# Tuning a nanobody against a Streptomyces PIN domain protein

The target is a PIN domain-containing protein from Streptomyces, possibly one domain of a longer chain. Its binding site centers on a helix rich in valine and alanine, bordered by charged residues and a second helix.

Target sequence: MIGGYVLDAGAIRQLVQGRPAMVARVVVSVERIQILLVPTTALAAGLVGGDISPRRRGQADDALAAPVFDFHDLDRPTAPAVLELATMAGVDLATAHAAHLALRRPGRPVLTAHPAEPHKVHPGIETVELP

Starting nanobody: DVQLVESGGGSVQAGGSLRLSCAASGRTGSINHMAWFRQAPGKEREFVVAINLDSGDTSYADSVKGRFTISVDNAKDTVYLQMNSLKPEDTAVYYCAAIFLFSEDDRIYHYWGLGTQVTVSS

The two are predicted to dock like this:
């Protein structure tokens, strides 16, 4: 079985915005039973900012309730490790959280519009680039 | 429910052009996106292009940018794919997809057409 992807904040933002390539990726993942891991820091960062209509936001919220999405909180045991990655690599917290999940799950790439960011954390992190 | 019927496939020599159509019928008023995917023999189905029907925003796979153009006739619920400068690597079955982002059951819905064959000979 093909594994899944870790979503970063940019991927969440593209989903919320209804960007066609990201929407198509979700459809493929549903069809192939590929779980999409969502760091809750990336969820928060992807929802922050931007002019997103209430209708688009409601559509994104409904889509994000789908069982293909597996949410991973930045809980108390995880937070220090993620903070250290963010500090060491000079990346934002959501990027570090996504990288943390990917590093613990070999063969599960980060789905990202900015592959350089997870690679700042570790060059061995596999990425799949969104257009 | 939505039914999708593709047409316009065929055989063409490299450098040629084809125009695919996908007619959607049924409960089409809630479609958020229309897309084209393709599947070459022995390969996984891959993304080609999609359009957000609300905004008109499009996304193309890098391999087809500048050569393929998606367009839509919302009055008839038909999406088109103009394929120019065709290459042998474009040979595949092309599938239309209709995508719904909202769900009363908290699900993303999608529907596939049956596909239309495109063959590009060198």
């Amino acid at each position: 079985m093909i594994g899944g992807y870790v979503l970063d904040a940019g991927a969440i933002r593209q989903l919320v915005q209804g960007r066609p390539a990201m929407v198509a990726r979700v459809v493929v993942s549903v069809e192939r039973i590929q779980i999409l891991l969502v760091p809750t820091t990336a969820l928060a960062a992807g929802l922050v900012g931007g002019d997103i209509s209430p209708r688009r936001r409601g559509q994104a919220d409904d889509a994000l309730a789908a069982p293909v999405f597996d949410f991973h909180d930045l809980d108390r045991p995880t937070a220090p490790a993620v903070l250290e990655l963010a500090t060491m690599a000079g990346v934002d917290l959501a990027t570090a959280h996504a990288a943390h999940l990917a590093l613990r799950r070999p063969g599960r790439p980060v789905l990202t519009a900015h592959p350089a960011e997870p690679h700042k954390v570790h060059p061995g992190i596999e990425t799949v680039e969104l257009p | 429910d939505v039914q999708l019927v593709e047409s316009g496939g065929g055989s063409v020599q490299a450098g040629g052009s084809l125009r695919l159509s996908c007619a959607a019928s049924g409960r089409t008023g809630s479609i958020n996106h229309m897309a084209w995917f393709r599947q070459a023999p022995g390969k996984e189905r891959e993304f080609v292009v999609a359009i957000n029907l609300d905004s008109g925003d499009t996304s193309y796979a890098d391999s087809v940018k500048g050569r393929f153009t998606i367009s839509v006739d919302n009055a008839k619920d038909t999406v088109y794919l103009q394929m120019n400068s065709l290459k042998p690597e474009d040979t595949a079955v092309y599938y239309c997809a209709a995508i719904f982002l909202f769900s009363e059951d908290d699900r993303i819905y999608h529907y596939w057409g049956l596909g239309t064959q495109v063959t590009v000979s060198s």

All structures and outcomes here are computed predictions, not laboratory measurements. Residues are numbered sequentially along each chain, not by an antibody scheme. Each candidate makes substitutions in the reference, the best nanobody so far, and is compared with it.

## 1. H33F+S59L

Q: What happens with hydrophobic side chains at these CDR1 and CDR2 positions?

A: H33F+S59L is predicted to be strongly deleterious. In the reference, H33 hydrogen-bonds to the backbone of target G18, and S59 to that of target A21. Neither new side chain can make such a bond, which may matter, but the candidate yields no reliable complex to inspect.

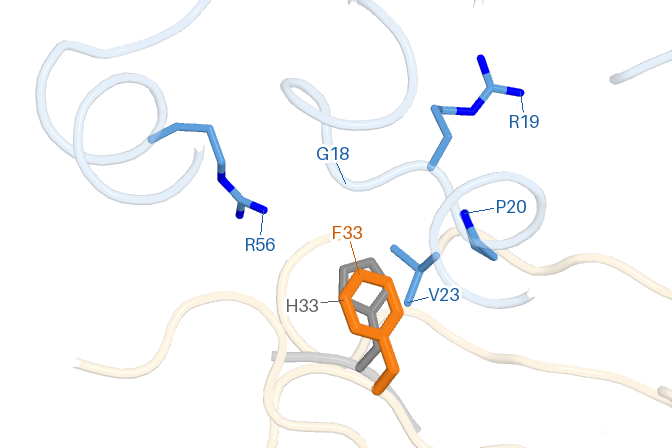
H33F is shown with the old side chain gray, the new one orange, and target G18, P20 and V23 blue. Each close-up shows one of several predicted models, with close polar atoms joined by dashes; the text counts only contacts that most of the models share.

## 2. S59G+I108F

Q: How does a smaller residue in CDR2 combine with a larger one in CDR3?

A: With S59G+I108F, predicted affinity increases sharply, and this becomes the reference. I108 touches target V26 and A63, whereas F108 covers V23, V26 and V27. Binder F37 and W112 also gain contact with V27, while G59 gives up most of serine's contacts. A broad ring on the valine patch plausibly drives the gain, though the substitutions are not tested separately.

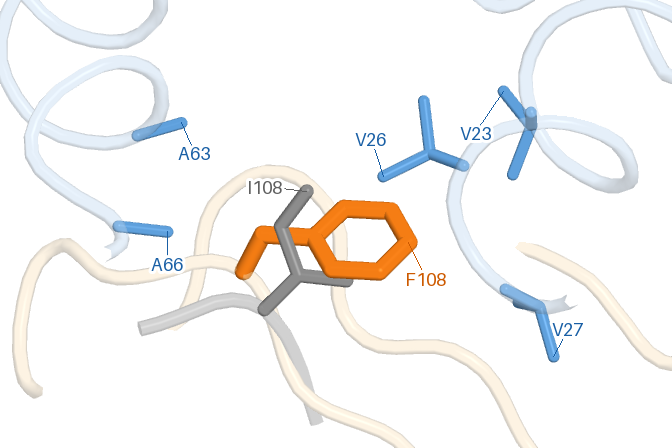
I108F is shown with target V23, V26, V27 and A63.

## 3. H33Y

Q: What does tyrosine do in place of the CDR1 histidine?

A: H33Y is expected to hurt. Tyrosine keeps the contacts with target G18, P20 and V23, but binder N52 and R45 lose hydrogen bonds to target G18 and R32, respectively. The larger ring may nudge the nanobody out of alignment.

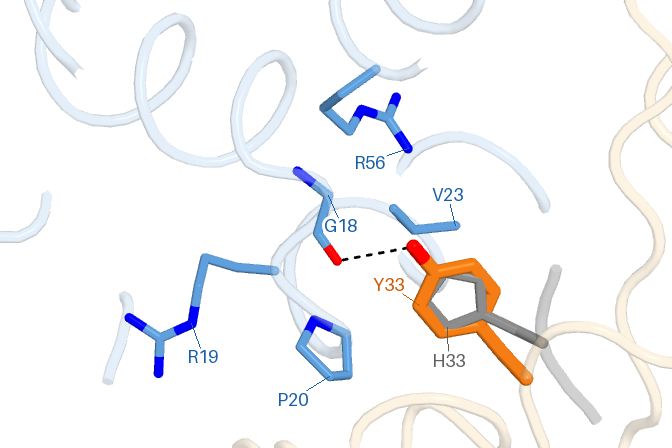
H33Y is shown beside target G18, P20 and V23.

## 4. F102S+H110G

Q: What follows from removing two rings in CDR3?

A: F102S+H110G scores far below the reference. F102 normally lies against target V16, R56, Q59 and A63, while H110 touches V27 and V30 and hydrogen-bonds to E31. The candidate cannot be placed with confidence, and this pair alone does not show which substitution is costly.

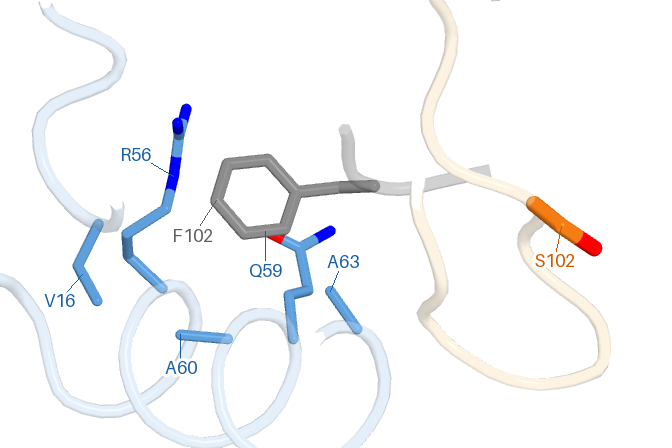
F102S is overlaid on the reference pose near target V16, R56, Q59 and A63.

## 5. I51F+L101R

Q: How do a ring in CDR2 and a charge in CDR3 fare?

A: I51F+L101R is predicted to impair binding severely. I51 only grazes target P20, and L101 rests against target L15. Putting a charge beside that leucine could be costly, as could crowding at binder position 51, but no dependable structure emerges to settle it.

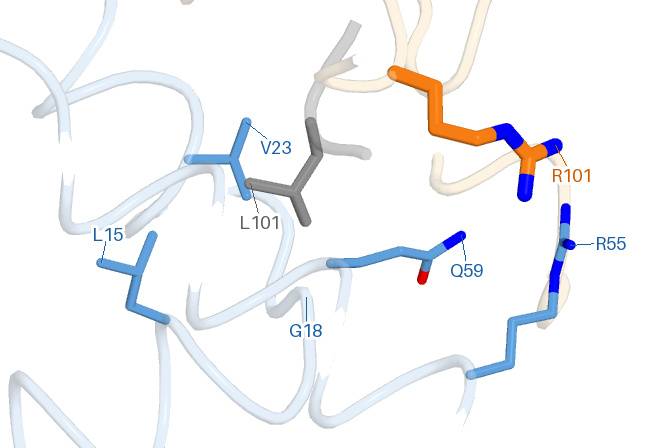
L101R is shown with target L15, V23, R55 and Q59.

## 6. Y109K

Q: Does exchanging a CDR3 tyrosine for lysine matter?

A: Y109K is predicted to be beneficial and is carried forward. Neither residue makes lasting contact with the target, so the contacts do not explain the gain.

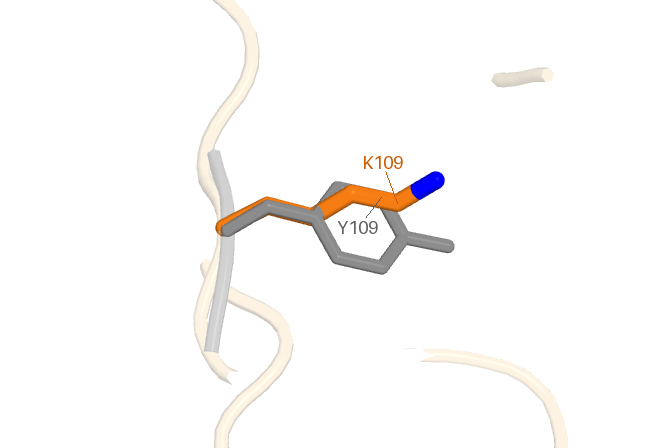
Y109K is shown with no target residue close enough to draw.

## 7. F108L+H110R

Q: What about leucine and arginine on either side of the new lysine?

A: With F108L+H110R, predicted affinity decreases steeply. L108 trades target V23 for V30. R110 forms a salt bridge with target E31 but loses histidine's contacts with V27 and V30, and binder F37 and W112 also lose V27. The charge pair apparently cannot make up for poorer coverage of the valines.

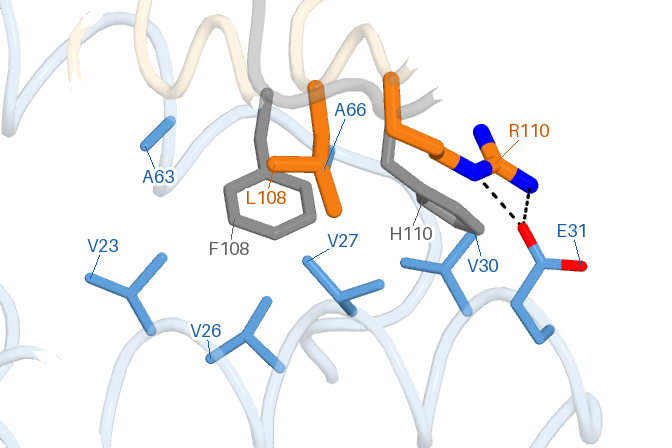
F108L+H110R is shown with target V23, V26, V27, V30 and E31.

## 8. K109Y+H110K

Q: What if tyrosine returns and the lysine moves one position along?

A: K109Y+H110K is expected to hurt badly. It undoes the gain of candidate 6 and removes the histidine that spans target V27, V30 and E31. A flexible lysine may be a poor substitute for that ring, although the modelled complex is too uncertain to confirm this.

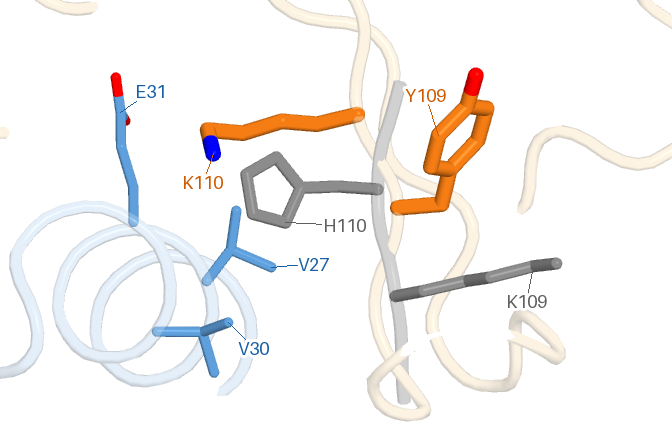
K109Y+H110K is shown with target V27, V30 and E31.

## 9. I51V+F108I

Q: How does trimming a CDR2 residue combine with restoring the original I108?

A: I51V+F108I scores far below the reference. V51, like isoleucine, only brushes target P20. I108 returns to target V26 and A63, giving up V23 and V27, and binder F37 loses V27 too. This mirrors candidate 2 and suggests that the missing ring is the main cost.

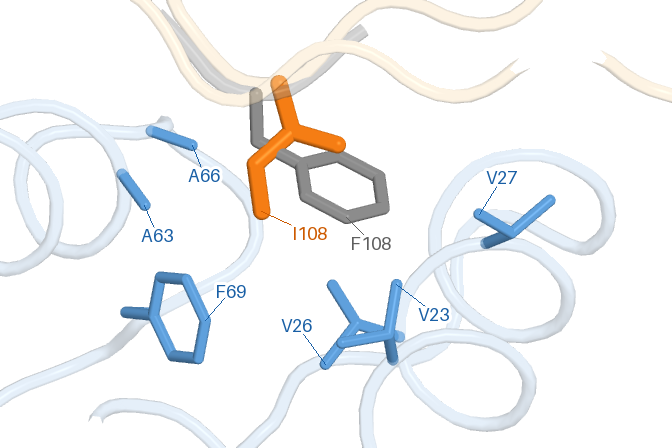
F108I is shown with target V23, V26, V27 and A63.

## 10. F102L+F108L

Q: What happens when leucine replaces both CDR3 phenylalanines?

A: F102L+F108L is predicted to be highly deleterious. L102 keeps target Q59 and gains D62, but loses V16, R56 and A63. L108 holds only V26 of the valine patch. Hydrophobicity without the ring's breadth may be insufficient there, though either substitution could contribute.

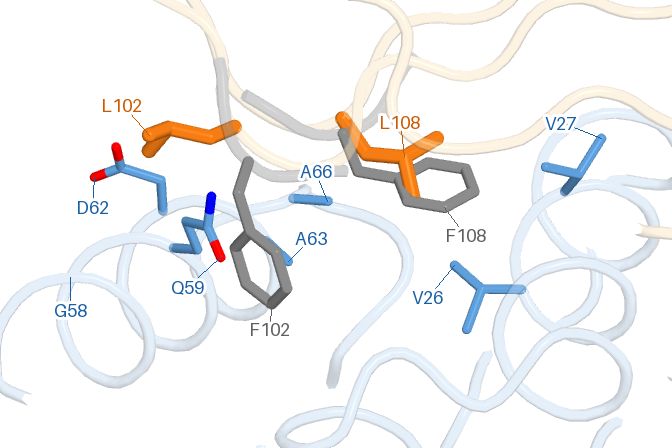
F102L+F108L is shown with target V26, V27, Q59 and D62.

## 11. H33Y+R107T

Q: How does the CDR1 tyrosine fare alongside a threonine in CDR3?

A: H33Y+R107T is predicted to impair binding greatly. Y33 again keeps histidine's contacts while binder N52 loses its bond to target G18. T107 touches target A63 but lacks arginine's hydrogen bond to the A65 backbone. The drop exceeds that of H33Y in candidate 3, suggesting an added cost from R107T.

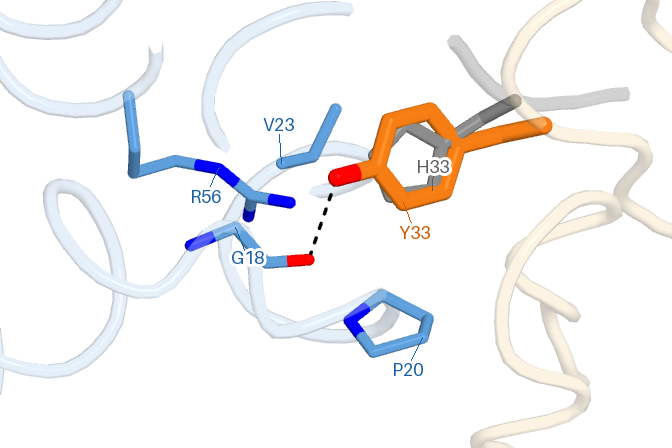
H33Y is shown near target G18, P20, V23 and R56.

## 12. F102L+F108R

Q: What if the two CDR3 phenylalanines become leucine and arginine?

A: Predicted affinity decreases sharply with F102L+F108R, and no trustworthy complex emerges. F108 normally covers target V23, V26 and V27, whose side chains offer a charge no partner. That mismatch is a likely cause, though F102L may share the blame.

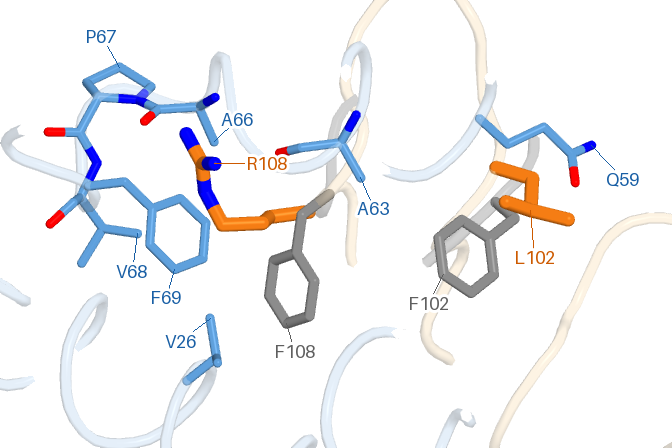
F102L+F108R is overlaid on the reference pose near target V26, Q59, A63 and A66.

## 13. H110G

Q: What is the effect of removing only the CDR3 histidine side chain?

A: H110G is predicted to be strongly deleterious. Glycine scarcely reaches target V27 and E31, losing both the V30 contact and the E31 hydrogen bond. This single substitution isolates the histidine's value, which probably comes from combining packing with a polar bond.

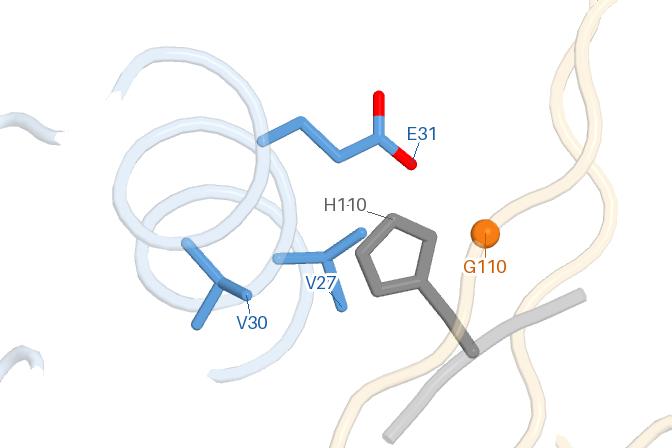
H110G is shown with target V27, V30 and E31.

## 14. G59S+F102S

Q: What do serines at these CDR2 and CDR3 positions do together?

A: G59S+F102S is predicted to improve binding and becomes the reference. S59 again nestles against target P20 and A21. S102 gives up much of phenylalanine's packing but keeps target Q59 and hydrogen-bonds to target D62. Binder L101 gains a backbone hydrogen bond with target A63, and binder D54 a salt bridge with target R55.

A small polar residue may let CDR3 settle against the second helix, although the credit cannot be divided between the serines. In hindsight, H110G is the likelier problem in candidate 4.

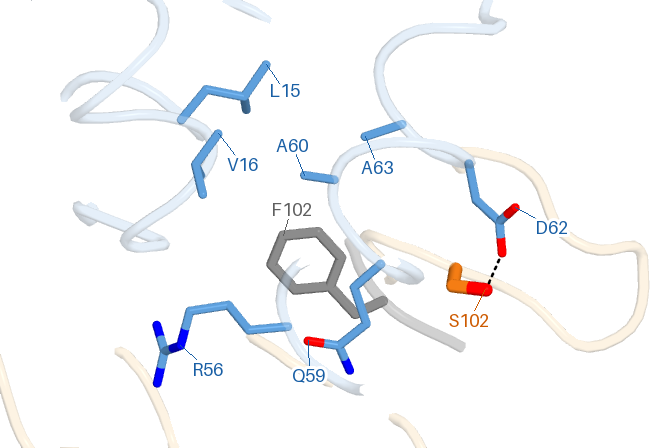
F102S is shown with target R56, Q59, D62 and A63.

## 15. S103T+H110G

Q: How does the updated CDR3 respond to threonine and glycine?

A: S103T+H110G scores far below the reference. Position 103 makes no persistent target contact with either residue, while G110 loses histidine's hold on target V27, V30 and E31. The nanobody shifts, and its E44 and R45 lose contacts with target R32. Given candidate 13, H110G is the probable cause.

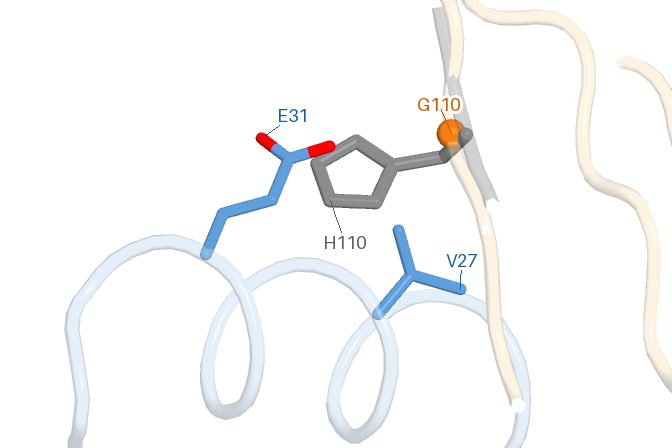
H110G is shown near target V27 and E31, with the old binder overlaid on the new pose.

## The resulting design

Candidate 14 is the overall best and scores far above the start. It carries F102S+I108F+Y109K, with position 59 back to its original serine.

Final nanobody: DVQLVESGGGSVQAGGSLRLSCAASGRTGSINHMAWFRQAPGKEREFVVAINLDSGDTSYADSVKGRFTISVDNAKDTVYLQMNSLKPEDTAVYYCAAIFLSSEDDRFKHYWGLGTQVTVSS

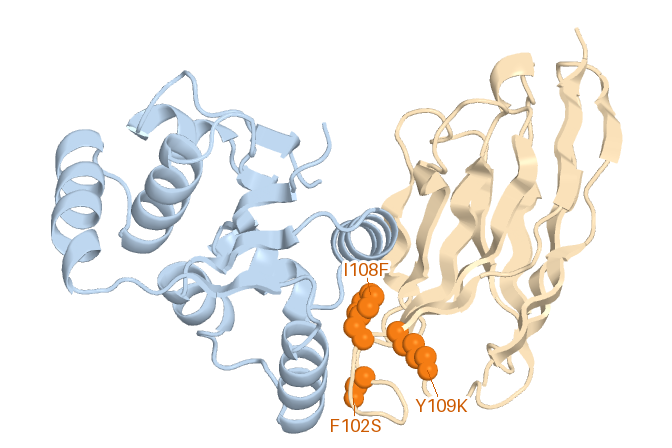
The final complex shows the target in pale blue and the binder in pale orange, with F102S, I108F and Y109K as orange spheres.

## What this target wants

The predictions favor rings against the target's valine-rich helix: phenylalanine at binder position 108, over V26 and V27, and histidine at 110, covering V27 and V30 while bonding to E31. Binder F37, I99 and W112 extend this packing.

Around that patch, they favor polar partners. Binder H33 and N52 bond to the target's G18 backbone, while binder E44, D54 and D57 pair with target R32, R55 and R19, respectively. Serines at binder positions 59 and 102 are favored as a pair, and lysine at 109 is preferred to tyrosine without an evident contact.

The predictions argue against glycine at 110 and tyrosine at 33. Combined substitutions also caution against aliphatic residues at 108 and long, positively charged side chains at 101, 108 or 110, where the binder faces hydrophobic surface.